# Antibody Fv substitutions at a glutamate-rich site on HigA

A glutamate in an acidic helical stretch, flanked by hydrophobic side chains, is the most distinctive residue of this site on a HigA family addiction module antidote protein from Pseudomonadota. All structures and binding outcomes described here are computed, not measured.

Target sequence: MAARKIKLTHPGKILREEFIEPVGLSAYALAKALGVPLPRVNDIVREKRSISPEMAALLSAYFGTSDGYWINLQAHFDLEKAKDKVGKQAARISPHPHGADGTLQPV

Starting Fv: VH: EVQLQQSGAELVRAGSSVKMSCKASGYTFTSYAMNWVKQRPGQGLEWIGYIYTLTDKTKYNEKFKGKTTLTVDKSSSTAYMQLRSLTSEDSAVYFCARHPLPGFHRAMDYWGQGTTLTVSS VL: DISMTQGTSSLSARLGDRVTISCRASQDVFIFLNWYQQKPDGTVSLLIYYTSNLQSGVPSRFSGSGSGTDYSLTISTLEQEDIATYFCQQVLYYPRTFGGGTKLEIK

Numbering is sequential along each chain. Binder residues are marked VH or VL, and unmarked residues belong to the target. Each trial modifies the incumbent, the best design so far, and is compared with it.

The central glutamate, E18, initially meets VH G103 and R106 in CDR-H3 and VL Y94 and R96 in CDR-L3. CDR-H2 covers E17 and E21 through V23, while CDR-L1 reaches Y69, N72, L73 and H76.

## CDR-L1 and the surrounding loops

In trial 1, VL Q27L/F30E/Y93I is predicted to weaken binding greatly. In the incumbent, VL Q27 hydrogen bonds to the I6 backbone, VL F30 rests on N72, L73 and H76, and VL Y93 covers I6 and L8. The variant has no reliable pose. Losing the glutamine amide and placing a charge beside L73 are both plausible costs.

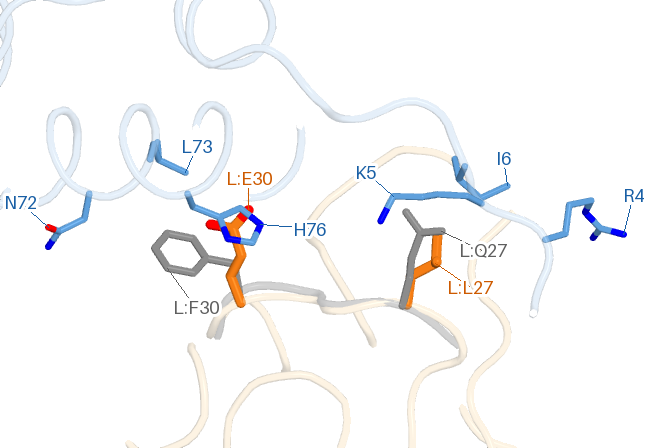
VL F30E and Q27L, overlaid on the incumbent's pose near I6, L73 and H76, with old side chains gray, new ones orange and target residues blue. Each close-up shows one of several predicted models, with close polar atoms joined by dashes; only those that persist from model to model count as bonds in the text.

Trial 2, VH L54R/R106L with VL Q55E, is much less likely to bind, by the model. VH L54 ordinarily touches V23, VH R106 lies against E18 and hydrogen bonds to Y69, and VL Q55 in CDR-L2 has no stable contact. No dependable complex emerges, perhaps because arginine suits a valine poorly and leucine cannot supply the hydrogen bond.

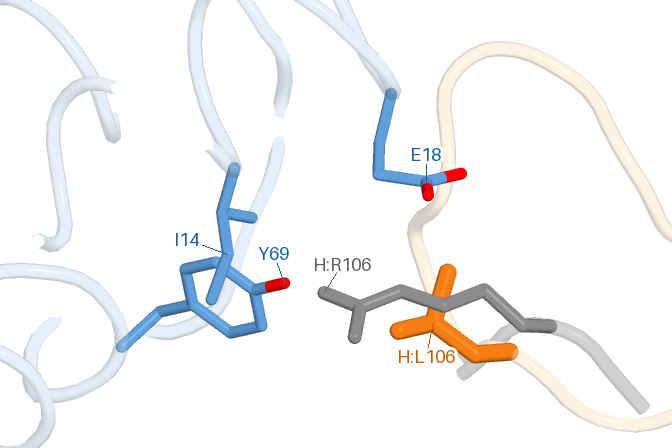
VH R106L with I14, E18 and Y69.

VL F30L/Y94K, in trial 3, is predicted to improve binding. VL Y94 touches K13 and hydrogen bonds to E18, whereas the lysine forms salt bridges with E17 and E18. The leucine keeps L73 and H76 but releases N72, and VH Y50 and Y52 gain hydrogen bonds to E18. Charge complementarity is a likely explanation, although neither substitution is tested alone. This variant becomes the incumbent.

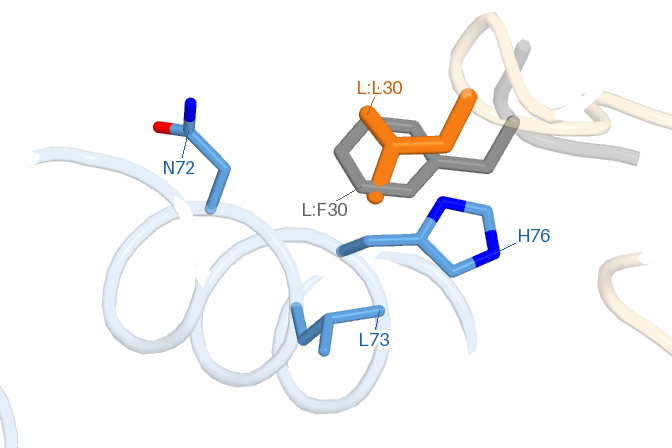
VL F30L with N72, L73 and H76.

Trial 4 combines VH Y52M with VL L30S and is expected to reduce affinity sharply. The CDR-H2 tyrosine hydrogen bonds to E18 and the E17 backbone while covering E21 and P22. Methionine offers neither a ring nor a donor, and serine offers little nonpolar surface to L73. The model cannot place the variant with confidence.

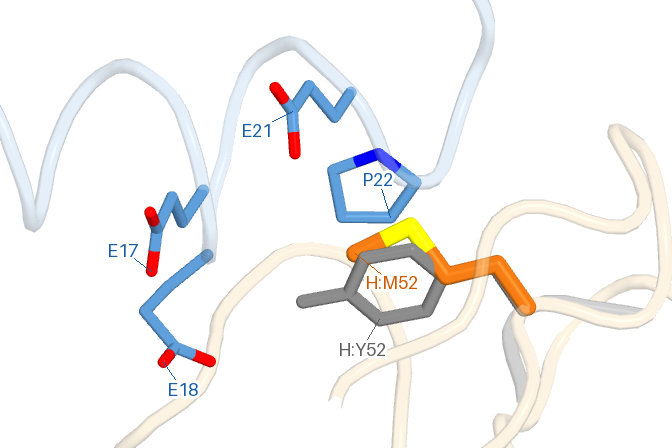
VH Y52M, overlaid on the incumbent's pose beside E17, E18, E21 and P22.

## CDR-H3 and the surroundings of E18

With VH F104L and VL I31L/R96Y, trial 5 is predicted to bind more tightly. The smaller VH L104 gives up F63 but retains F19, T65 and a backbone hydrogen bond to Y69. VL Y96 replaces a salt bridge to E18 with a hydrogen bond, and VL position 31 makes no lasting contact in either form. VL Q27 gains a hydrogen bond to the K7 backbone. With VL K94 already beside E18, a neutral donor may avoid crowding positive charges, but the contacts do not establish the cause. All three substitutions carry forward.

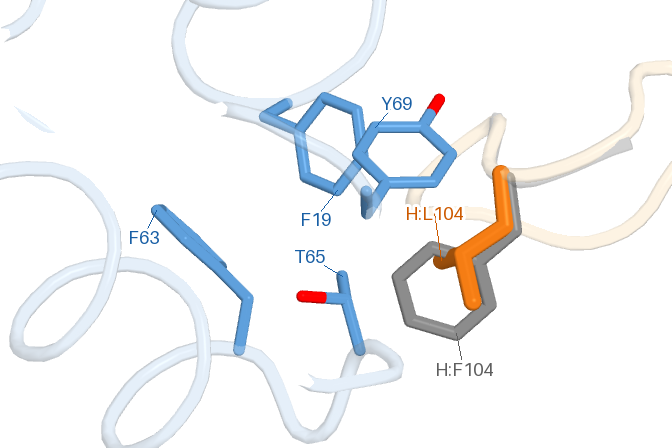
VH F104L with F19, F63, T65 and Y69.

Trial 6 introduces VH T55S and VL K94Y/Y96R, which together are predicted to impair binding severely. The CDR-H2 serine loses the threonine's hydrogen bond to the E21 backbone. VL R96 regains its salt bridge to E18, but VL Y94 offers only a hydrogen bond to E18 in place of the lysine's bridges to both glutamates. The location of the positive charge may therefore matter.

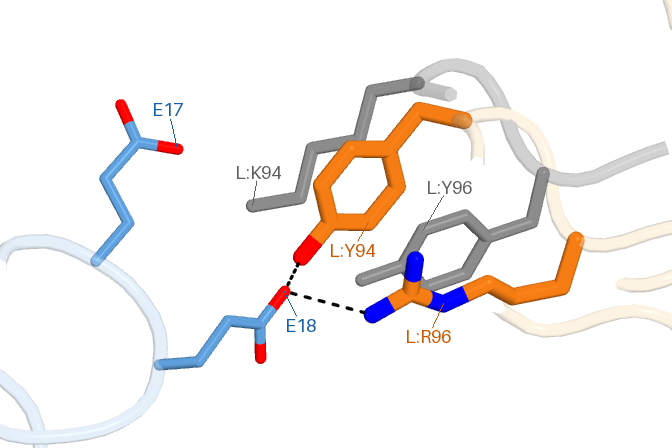
VL K94Y and Y96R with E17 and E18.

For trial 7, VH R106L with VL L30F is expected to reduce affinity substantially. VL F30 touches N72, L73 and H76, just as the incumbent's leucine now does. VH L106 still lies against E18 but forms no hydrogen bond to Y69, and VL Q27 loses K7. Removing the arginine from its acidic surroundings is the more evident suspect, though it is not isolated.

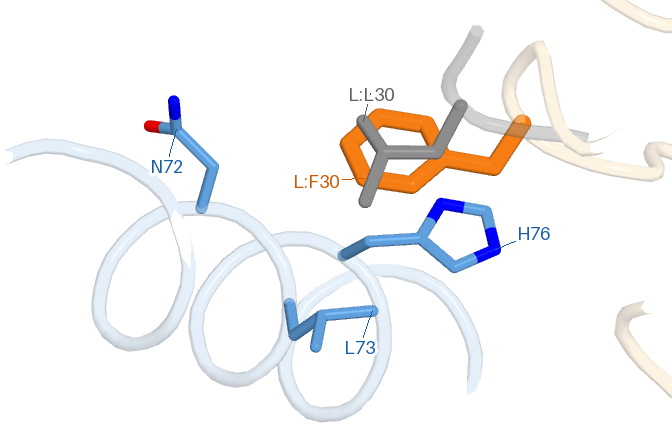
VL L30F with N72, L73 and H76.

VH Y52R/P102L makes trial 8 far less likely to bind, by the model. VH Y52 otherwise covers E21 and P22, and VH P102 sits against F19. With no trustworthy pose, the cause is uncertain: a flexible arginine may not replace a flat ring even among glutamates, and losing proline may loosen CDR-H3.

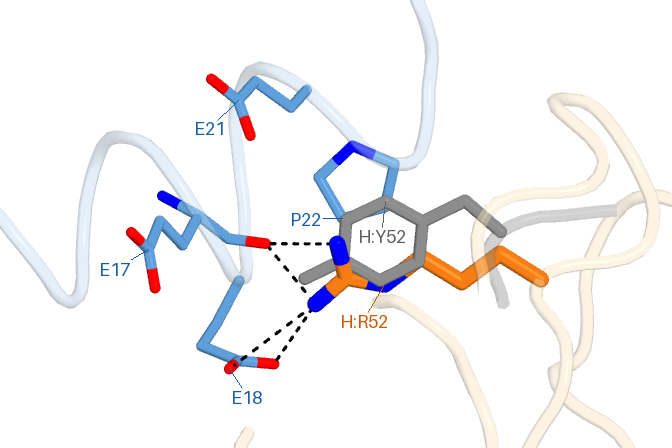
VH Y52R with E17, E18, E21 and P22.

## VL position 94 and the glutamate pair

Trial 9, VH T55I with VL K94E, is predicted to weaken binding. The isoleucine cannot hydrogen bond to the E21 backbone and only grazes E21, P22 and G24. VL E94 finds a salt bridge with K13, but abandons the bridges to E17 and E18 and brings a negative charge near E17. The new pairing apparently does not repay the combined losses.

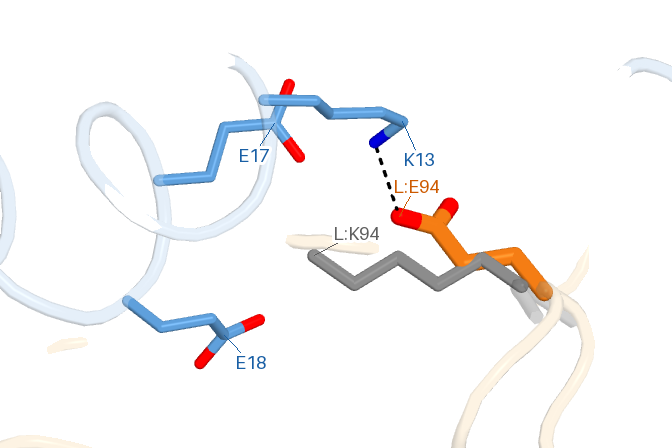
VL K94E with K13, E17 and E18.

In trial 10, VH P102S with VL L30I/K94R is predicted to bind more weakly. VL R94 preserves the salt bridges to E17 and E18, and VL I30 keeps L73 and H76. VH S102 trades contact with F19 for a hydrogen bond to the F63 backbone, while the main chains of VH G103 and L104 lose their bonds to E18 and Y69. This suggests that the proline holds CDR-H3 in register.

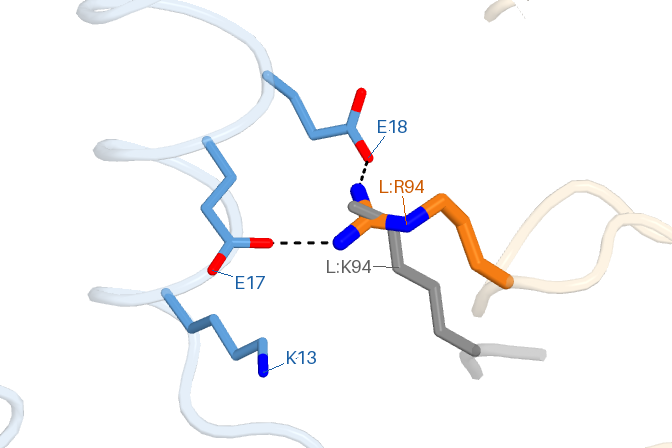
VL K94R with K13, E17 and E18.

VL F32Y/K94T, in trial 11, is predicted to impair binding markedly. The CDR-L1 tyrosine keeps Y69 but loses the phenylalanine's contact with L73, possibly because its hydroxyl fits poorly there. The short, neutral threonine only brushes E18 and cannot replace the salt bridges.

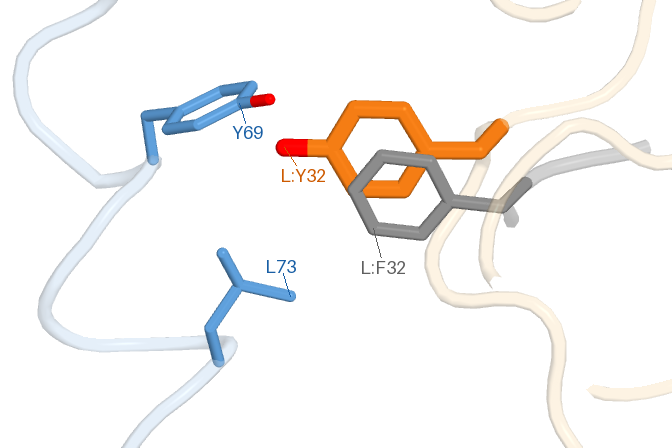
VL F32Y with Y69 and L73.

Trial 12 joins VH R106L to VL L30F/K94F and is expected to reduce affinity greatly. VH L106 loses the bond to Y69 and scarcely reaches E18, VL F30 keeps N72 and H76 but leaves L73, and VL F94 has no persistent partner. Stripping positive charge from around E18 probably contributes, although the other two substitutions already fare poorly without VL K94F in trial 7.

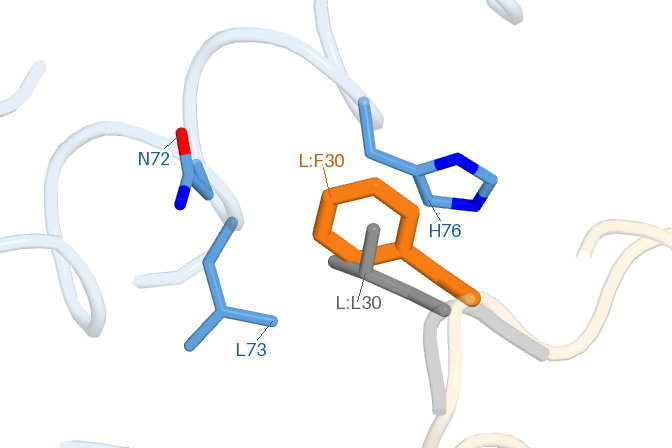
VL L30F with N72, L73 and H76.

By the model, VH Y52H/L104G with VL K94F leaves trial 13 much less likely to bind. No credible pose is found. Histidine presents a smaller ring to P22, glycine removes the side chain that meets F19 and T65, and phenylalanine cannot pair with the glutamates. Any of these could be responsible.

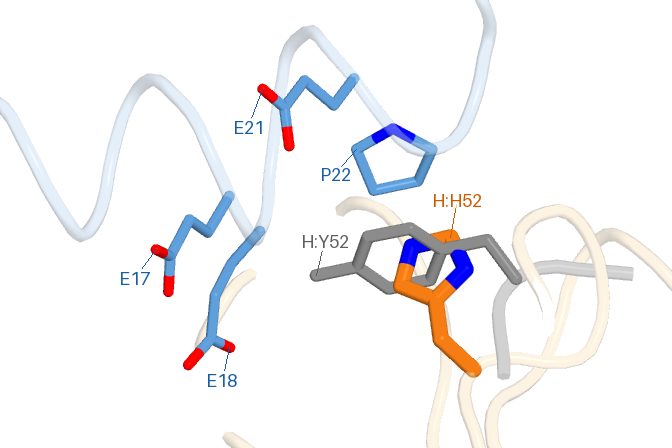
VH Y52H with E17, E18, E21 and P22.

## The aromatic flanks of the interface

In trial 14, VL F32M/L92Q is predicted to weaken binding considerably. The methionine holds neither Y69 nor L73, both contacts of VL F32. In CDR-L3, the glutamine loses the leucine's contact with H76 and only skims I14 and L73. VL L30 also leaves L73, suggesting that these nonpolar side chains support one another.

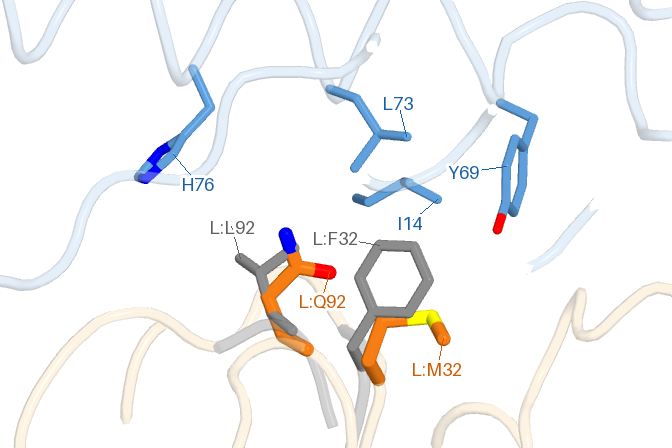
VL L92Q and F32M with I14, Y69, L73 and H76.

Trial 15, VH Y52W/K59G, is expected to enhance affinity. The tryptophan keeps the hydrogen bond to the E17 backbone and the contact with P22, and lies against E18 instead of E21. VH G59 gives up the lysine's salt bridges to E17 and E21, while VH Y50 settles against E18 and VH L101 reaches V23. The broader ring may pack better, perhaps using room left by the lysine, but their contributions cannot be separated. Both substitutions are retained.

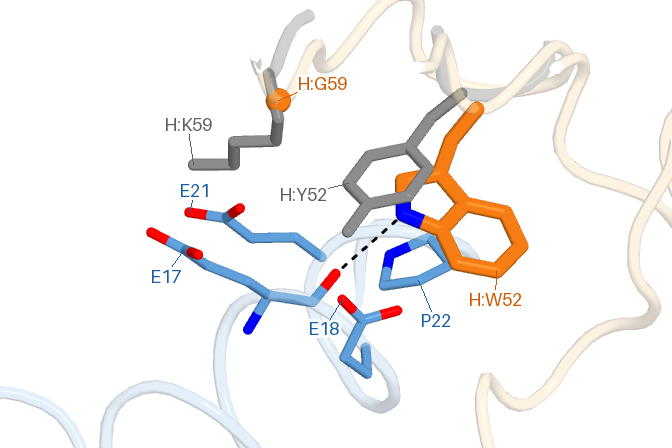
VH Y52W and K59G with E17, E18, E21 and P22.

## The resulting interface

The best design overall is that of trial 15, carrying VH Y52W/K59G/F104L and VL F30L/I31L/Y94K/R96Y. It has a confidently modelled interface and is predicted to bind far more tightly than the starting Fv.

Final Fv: VH: EVQLQQSGAELVRAGSSVKMSCKASGYTFTSYAMNWVKQRPGQGLEWIGYIWTLTDKTGYNEKFKGKTTLTVDKSSSTAYMQLRSLTSEDSAVYFCARHPLPGLHRAMDYWGQGTTLTVSS VL: DISMTQGTSSLSARLGDRVTISCRASQDVLLFLNWYQQKPDGTVSLLIYYTSNLQSGVPSRFSGSGSGTDYSLTISTLEQEDIATYFCQQVLYKPYTFGGGTKLEIK

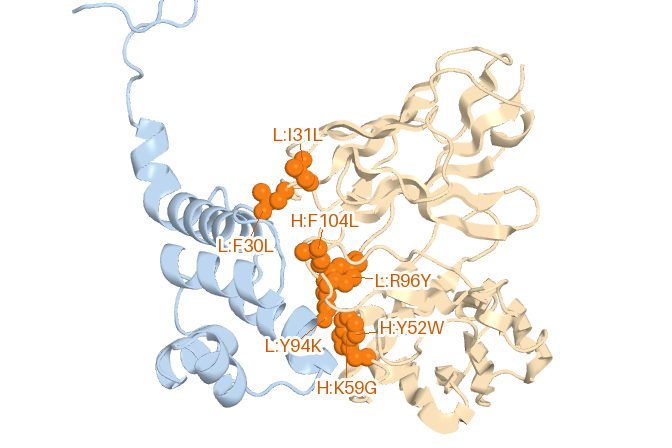
The final complex, with the target pale blue, the binder pale orange and side chains that differ from the start as orange spheres.

Because substitutions come in groups, preferences at individual positions remain inferences. Around E17 and E18, the predictions favor lysine at VL 94, neutral tyrosine donors at VH 50 and VL 96, and arginine at VH 106, which also bonds to Y69. Not every salt bridge appears necessary, since the best design lacks those of VH K59 and VL R96.

Along E17 through V23, they favor a large aromatic hydrogen-bond donor at VH 52, tryptophan in the best design, with threonine at VH 55 for the E21 backbone. Proline at VH 102 meets F19 and may position the CDR-H3 main chain, while leucine suffices at VH 104. The Y69, L73 and H76 face is best served by phenylalanine at VL 32 and leucine at VL 30.

The predictions disfavor combinations that put a neutral or acidic residue in place of VL K94, replace VH R106 with leucine, give VH 52 a smaller ring or a flexible chain, or bring polar side chains against L73.